User: What chemical problem does this site on the Tox-HNH-HHH domain-containing protein from Bacillaceae pose for a minibinder?

Target: MRVYRDIDDTVLNKEYEIITRKGTFVTKIVADEKLVVDMPYIGKGKQSTNSEGWLRDNKYYFNELYKLHPEYFSDANIKNLNNGWAIVNDAVFRRHFPQYDIVGLKGKPLVHHHIGGGGQAMAIPQPLHPGSGGIHNIEKQIGIWGKNQENAERLQVFIK

Starting binder: SREERIEEARRFARREARENARKARELLRKKGIEDEEHIESMASLVESMRMANLIHIIKKLAAQ

Predicted structure:
Amino acid sequence: MRVYRDIDDTVLNKEYEIITRKGTFVTKIVADEKLVVDMPYIGKGKQSTNSEGWLRDNKYYFNELYKLHPEYFSDANIKNLNNGWAIVNDAVFRRHFPQYDIVGLKGKPLVHHHIGGGGQAMAIPQPLHPGSGGIHNIEKQIGIWGKNQENAERLQVFIK
Amino acid sequence: SREERIEEARRFARREARENARKARELLRKKGIEDEEHIESMASLVESMRMANLIHIIKKLAAQ
Repeated sequence: MRVYRDIDDTVLNKEYEIITRKGTFVTKIVADEKLVVDMPYIGKGKQSTNSEGWLRDNKYYFNELYKLHPEYFSDANIKNLNNGWAIVNDAVFRRHFPQYDIVGLKGKPLVHHHIGGGGQAMAIPQPLHPGSGGIHNIEKQIGIWGKNQENAERLQVFIK
Repeated sequence: SREERIEEARRFARREARENARKARELLRKKGIEDEEHIESMASLVESMRMANLIHIIKKLAAQ
């Protein structure tokens, strides 16, 4: 991970673009901060929430992403969004996120993944999410689940 | 200064993300996954997702 020395979105995005360029055999799959959406907190044990109480709703996530970046969405994906259907990792989306331009990921449904089980979610192609080697199980088993609040409090101390 | 505190927050975020990646590699190897490209791809995703999450929070706090 590169060192970030300021809060210039242009610099941050350029670093992610450099890292995420090329869907080749050794290309790393690098998340992009531009995909981050704040999901609402509903409460533990409520319907349509993850185990920590954050909303699980693909339509909510992608509506928010569309508001921020309508250019990521093809006409077909806008139709999908309006009908509550899965958003697809299509050519328009992959043009903006070339790290997802990989044979096993092209054309697959996108899902919203709660980073570390917390309140921030980002789109990933569905094949990266499930299974013992998928991102969901990795995050749970390395123990970052539920740490987002603790880290937010620690970051607040640095900045305030 | 404000810039120094923001940089400290970024260093904290980077340390957290790197530790998460280290643990992810260790976990995948313990699971018997031998494909180093797969291990590095998932570790990179873990690291960068964590970094993106923490930078998002830093930006929100700095804008207050």

Advisor: The site mixes hydrophobic side chains, such as the target's Ile135, Ile138, Leu155 and Ile159, with polar and acidic ones, such as Asn148, Glu33 and Asp38. The binder's two helices must cover the former without stranding the latter. All structures and binding changes here are computed, not measured. Each variant is compared with the reference, the best design up to that point.

User: What does N53R do?

Advisor: Predicted binding is unchanged. In the binder's second helix, Asn53 touches the target's Ile115. Arginine keeps that contact and adds hydrogen bonds to the target's Gln120 and Asn148, perhaps repaying only the cost of immobilizing a long, charged side chain.

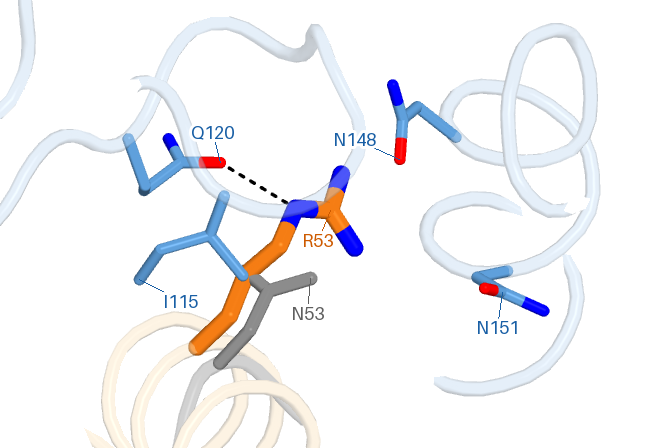
N53R beside target Ile115, Gln120, Asn148 and Asn151, with the old side chain gray, the new one orange and target residues blue. In every panel, a dashed line is a polar contact in that particular model; the discussion ignores those that don't recur across predictions.

User: And I57K?

Advisor: This variant is expected to be a weaker binder. Ile57, a turn further along, rests against the target's Ala152 and Leu155. Lysine keeps Leu155 but trades Ala152 for Gln120, and a charge probably suits this hydrophobic patch poorly.

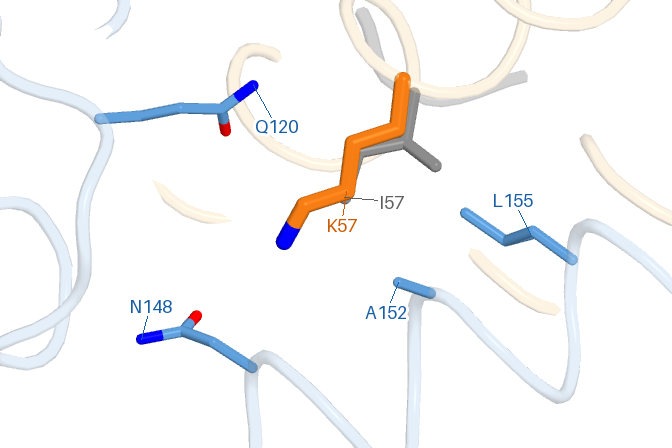
I57K with target Gln120, Asn148, Ala152 and Leu155.

User: How does M51I fare?

Advisor: It is predicted to be neutral. Met51, in the second helix, only grazes the target's Tyr16. Isoleucine reaches the target's Val11 and Ala31, but these added contacts bring no evident gain.

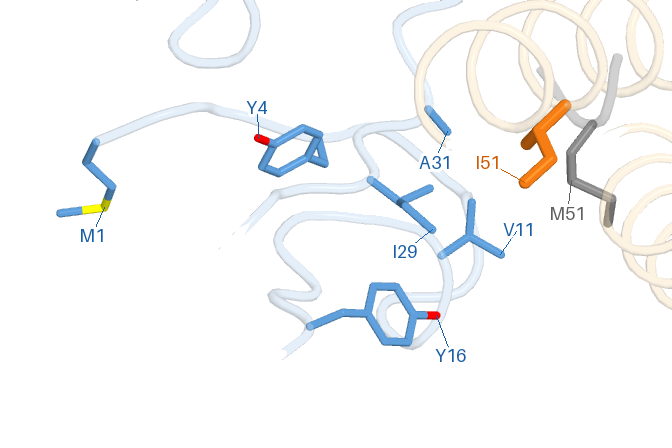
M51I with target Val11, Tyr16, Ala31 and their neighbours.

User: What about E37A+M51R?

Advisor: Predicted affinity stays about level. Early in the second helix, Glu37 skims the target's Phe25 and Val26, while alanine settles against Val26. Arg51 only brushes the target's Asp8. The binder shifts position, but neither residue seems to contribute much.

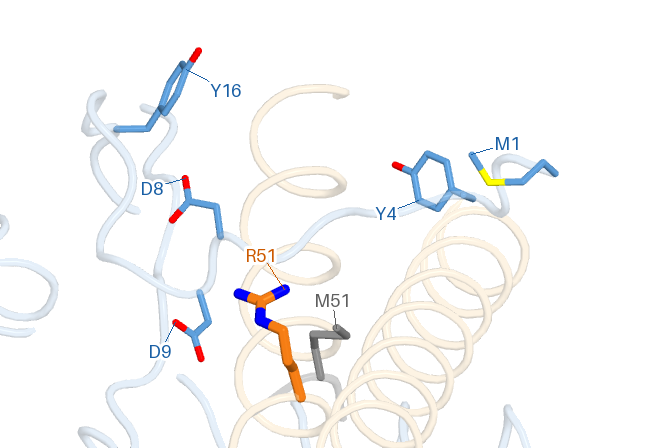
M51R with target Asp8, Tyr16 and nearby residues.

User: What happens with M49A?

Advisor: Predicted binding is improved, and this variant becomes the reference. Met49, midway along the second helix, contacts the target's Ala31, His113, Met122 and Ile135; alanine retains only Met122. Meanwhile, the binder's Asn20 gains target Ile142, and its Val46 gains target Ile138, though contacts with target Asn151 and Ala152 lapse. Methionine may crowd the site, with alanine letting the helices seat better.

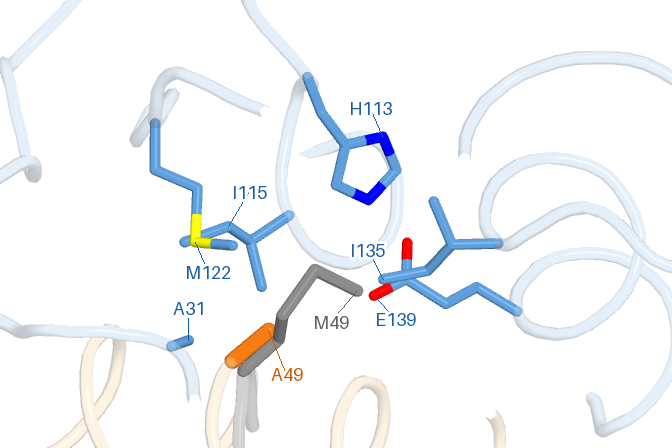
M49A with target Ala31, His113, Met122, Ile135 and nearby residues.

User: And E8P?

Advisor: Predicted binding is essentially the same. Glu8, in the first helix, lies against the target's Phe158, as does proline. The binder's Arg5 loses its hydrogen bond to that residue's backbone. Proline usually disturbs helices, but may be tolerated this near the start.

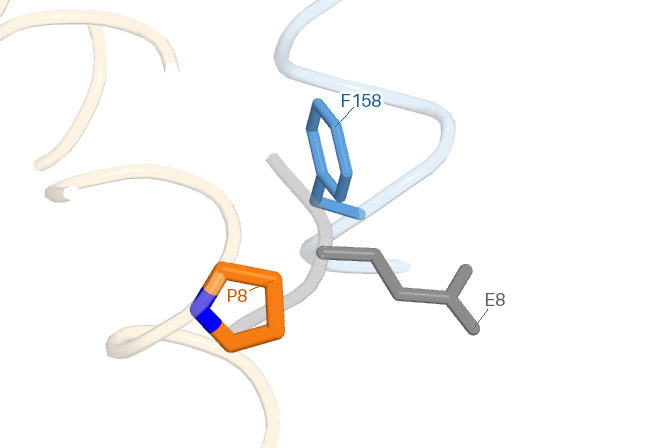
E8P next to target Phe158.

User: What does R50Y+N53S do?

Advisor: Predicted affinity is higher, so both edits join the reference. In the second helix, Arg50 hydrogen-bonds to the target's Asn148. Tyrosine instead lies against the target's Ile144 and Asn148 and hydrogen-bonds to Asn151. Ser53 keeps asparagine's contact with target Ile115 and moves its hydrogen bond from target Gln120 to Asn148. A ring that covers hydrophobic surface while serine takes over the polar partner is a plausible explanation, but neither edit can be credited alone.

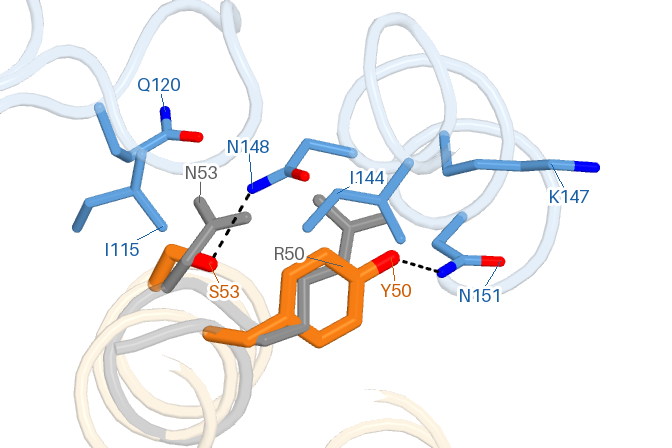
R50Y+N53S with target Ile115, Gln120, Ile144, Lys147, Asn148 and Asn151.

User: How about S48F?

Advisor: It is predicted to be deleterious. Ser48, in the second helix, sits against the target's Val30 and Ala31 and hydrogen-bonds to the Ala31 backbone. Phenylalanine gives these up for the target's Tyr4 and Ile29. The ring apparently cannot replace a small hydroxyl group that satisfies a backbone partner.

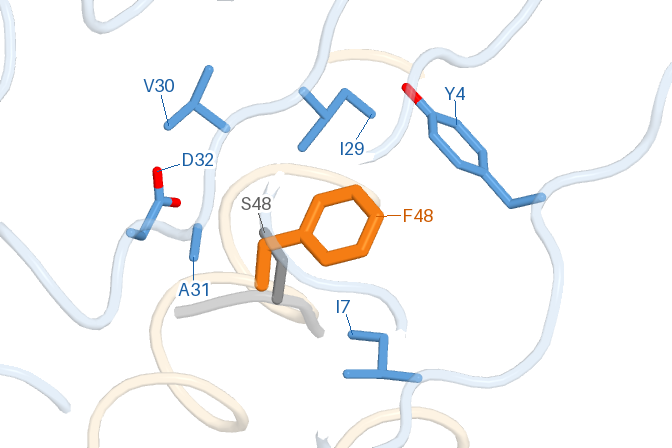
S48F with target Tyr4, Ile29, Val30, Ala31 and their neighbours.

User: And E8Y?

Advisor: This variant is expected to bind about as well as the reference. Tyrosine meets the target's Phe158, just as glutamate does. With proline also tolerated, binder position 8 seems fairly indifferent to side-chain chemistry.

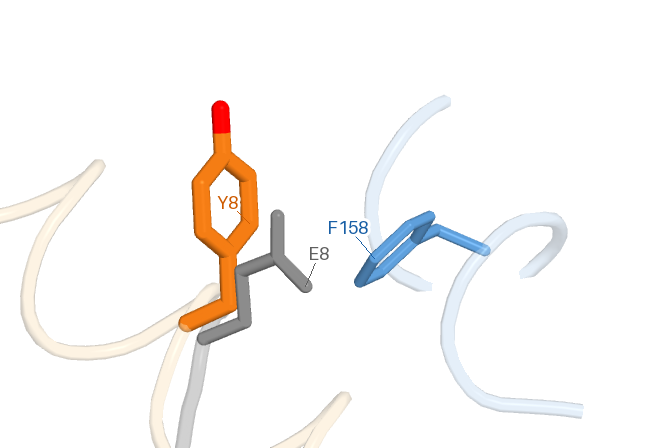
E8Y next to target Phe158.

User: What comes of L45K+A49R?

Advisor: Predicted affinity is much lower. Leu45, in the second helix, nestles among the target's Ile29, Leu128 and Ile135; lysine keeps only Ile135. Arg49 trades alanine's contact with target Ile115 for a salt bridge to target Glu139, and the binder shifts. Two long, charged side chains probably disrupt this hydrophobic centre, though their shares of the loss cannot be separated.

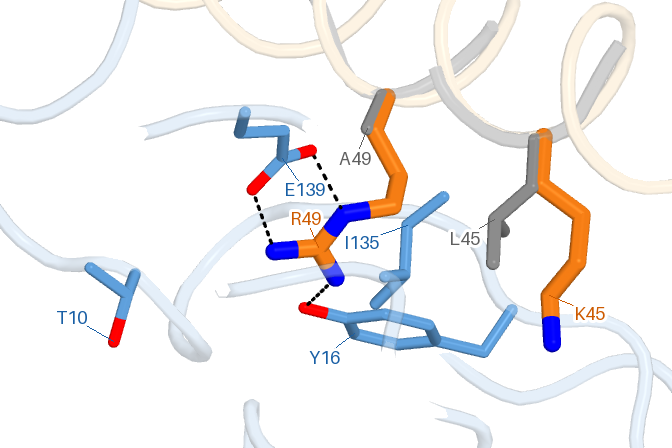
L45K+A49R, with the old binder laid onto the new pose, near target Thr10, Tyr16, Ile135 and Glu139.

User: What about A49W?

Advisor: This variant is expected to be a far weaker binder. Where alanine touches the target's Ile115, tryptophan reaches His113, Met122, Ile124 and Ile135. The binder is displaced, its Met42 losing target Gly134 and its Leu45 losing target Leu128. Together with the methionine and arginine results, this suggests that position 49 has little room: bulk gains local contacts at the expense of the overall fit.

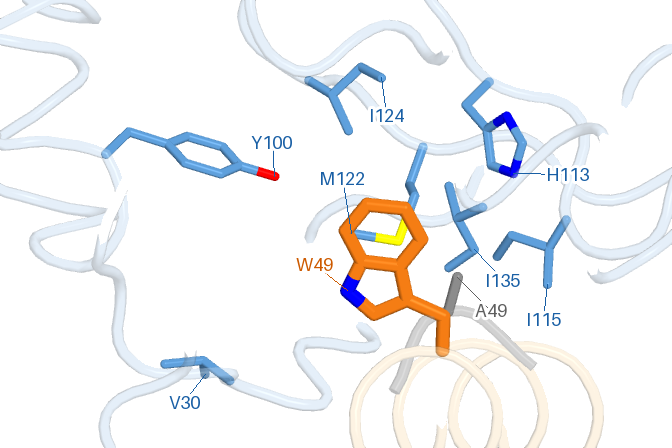
A49W with target His113, Ile115, Met122, Ile124, Ile135 and nearby residues.

User: How does E47Q fare?

Advisor: The edit is predicted to be neutral. Glu47, in the second helix, has only marginal contact with the target's Tyr16, while glutamine touches the target's Ile7. The charge here appears dispensable.

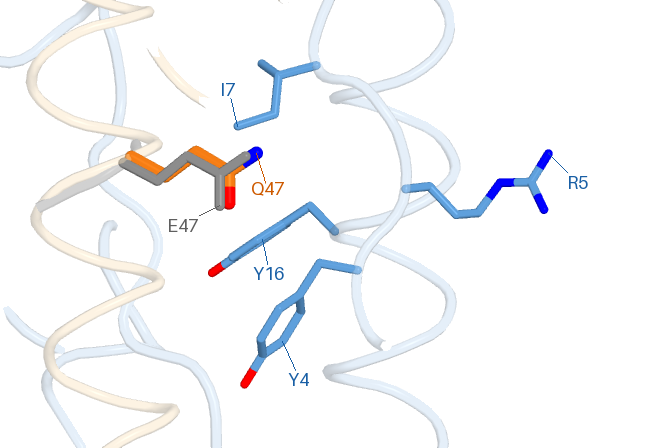
E47Q with target Tyr4, Arg5, Ile7 and Tyr16.

User: And E8Y+H56L?

Advisor: Predicted binding is unchanged. Tyr8 again meets the target's Phe158. Late in the second helix, His56 hydrogen-bonds to the target's Glu33 and Asp38 and touches Val36. Leucine loses those bonds but stays against Glu33 and Val36, so hydrophobic contact may compensate.

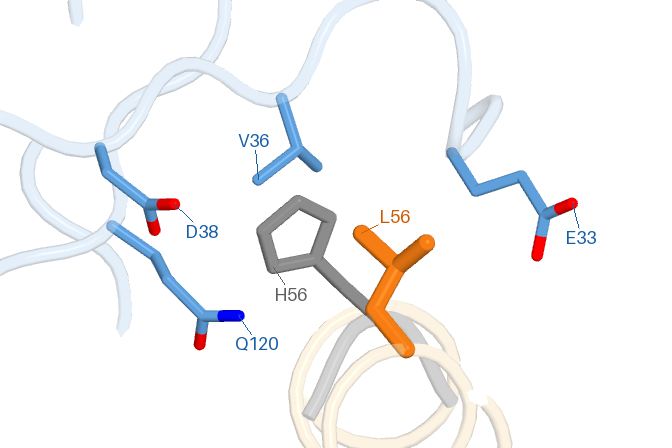
H56L with target Glu33, Val36, Asp38 and Gln120.

User: What does I6V do?

Advisor: Predicted affinity hardly moves. Ile6, in the first helix, leans on the target's Ile159, which the shorter valine scarcely reaches. The binder's Arg2 also loses its hydrogen bond to the Ile159 backbone, suggesting that these contacts near the binder's tip matter little.

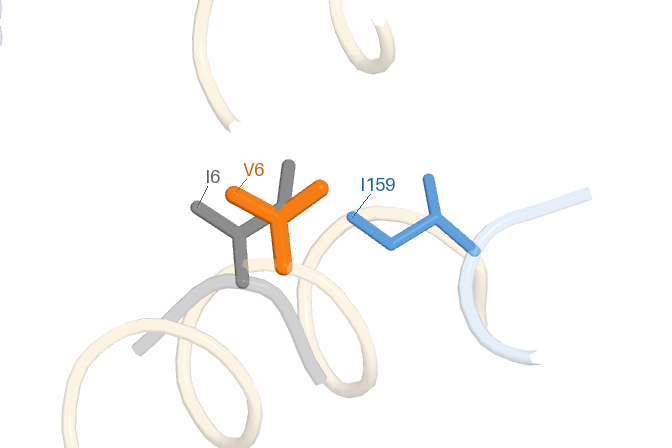
I6V beside target Ile159.

User: How about E7L+S41E?

Advisor: The pair is predicted to be neutral. Glu7, in the first helix, skims the target's Val3, Tyr4 and Arg5, and leucine finds no lasting partner. In the second helix, Glu41 touches the target's Ile29 as serine does, perhaps leaving its charge exposed to water.

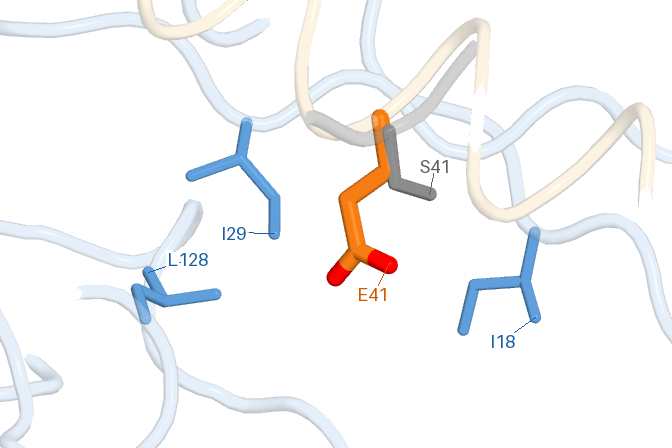
S41E with target Ile18, Ile29 and Leu128.

User: What happens with I33F?

Advisor: The edit is predicted to be beneficial and is carried into the reference. Ile33, in the loop between the binder's helices, makes no persistent contact with the target. Phenylalanine reaches the target's Ser132 and Gly133. Glycine leaves its backbone exposed, which probably gives the flat ring a surface to lie on.

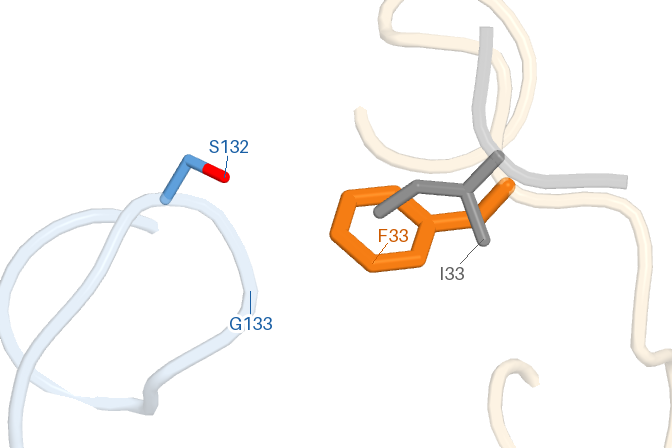
I33F with target Ser132 and Gly133.

User: And L27M+F33V?

Advisor: Predicted binding is reduced. Leu27, late in the first helix, contacts the target's Ile138, Gln141 and Ile142; methionine loses Ile142. Val33, like the original isoleucine, has no stable target contact, and the binder's Lys31 lets go of target Ser132. Losing the ring is a likely contributor, but methionine may also carry a cost.

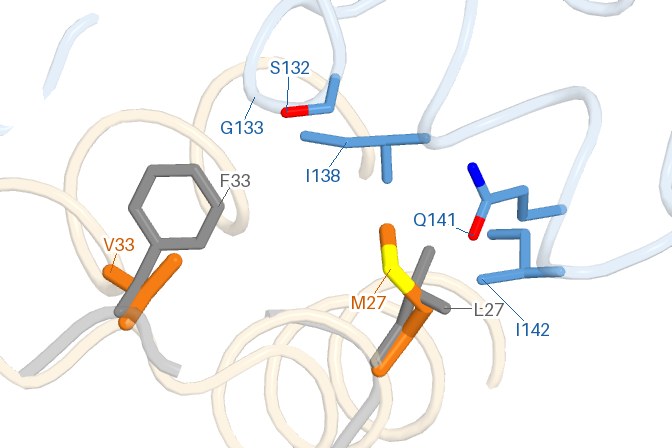
L27M+F33V with target Ser132, Gly133, Ile138, Gln141 and Ile142.

User: Which design is best overall, and what does this target want from a binder?

Advisor: The best carries I33F+M49A+R50Y+N53S. It is expected to be a much stronger binder than the start, and its interface is modelled with confidence.

Final binder: SREERIEEARRFARREARENARKARELLRKKGFEDEEHIESMASLVESAYMASLIHIIKKLAAQ

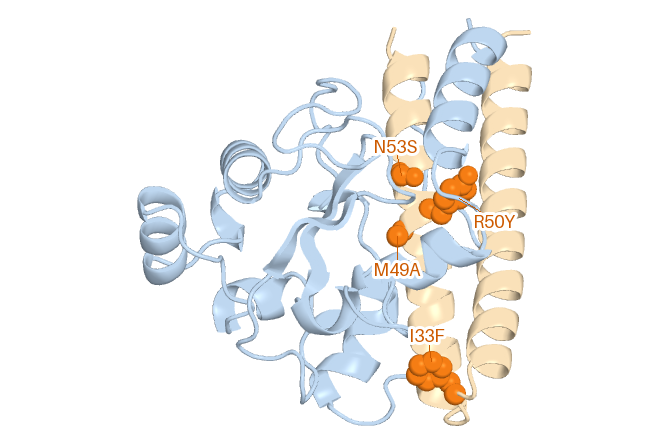
The final complex, with the target pale blue, the binder pale orange and side chains that differ from the start as orange spheres.

The predictions favor a close-fitting, hydrophobic second helix. The binder's Met42, Leu45 and Val46 gather around target Ile135, while its Ile57, Ile58 and Leu61 cover the target's Ala152, Leu155 and Ile159. From the first helix, Leu27 covers target Ile138 and Ile142. Several of these positions are never varied, so their importance is inferred from contacts alone.

In the middle of the interface, the predictions favor small side chains: alanine at binder position 49, and serine at 48 to hydrogen-bond with the target's Ala31 backbone. They favor aromatic rings where there is surface to cover, with Phe33 over target Ser132 and Gly133, and Tyr50, paired with Ser53, by target Ile144, Asn148 and Asn151. The binder's Lys59 and Lys60 add modelled salt bridges to target Glu33 and Asp38.

Binder positions 6, 7, 8, 37, 41, 47, 51 and 56 tolerate the edits tried. The changes to avoid, by these predictions, are bulk at 48 or 49, lysine at 57, positive charges at 45 and 49 together, and a short, branched side chain in place of the ring at 33.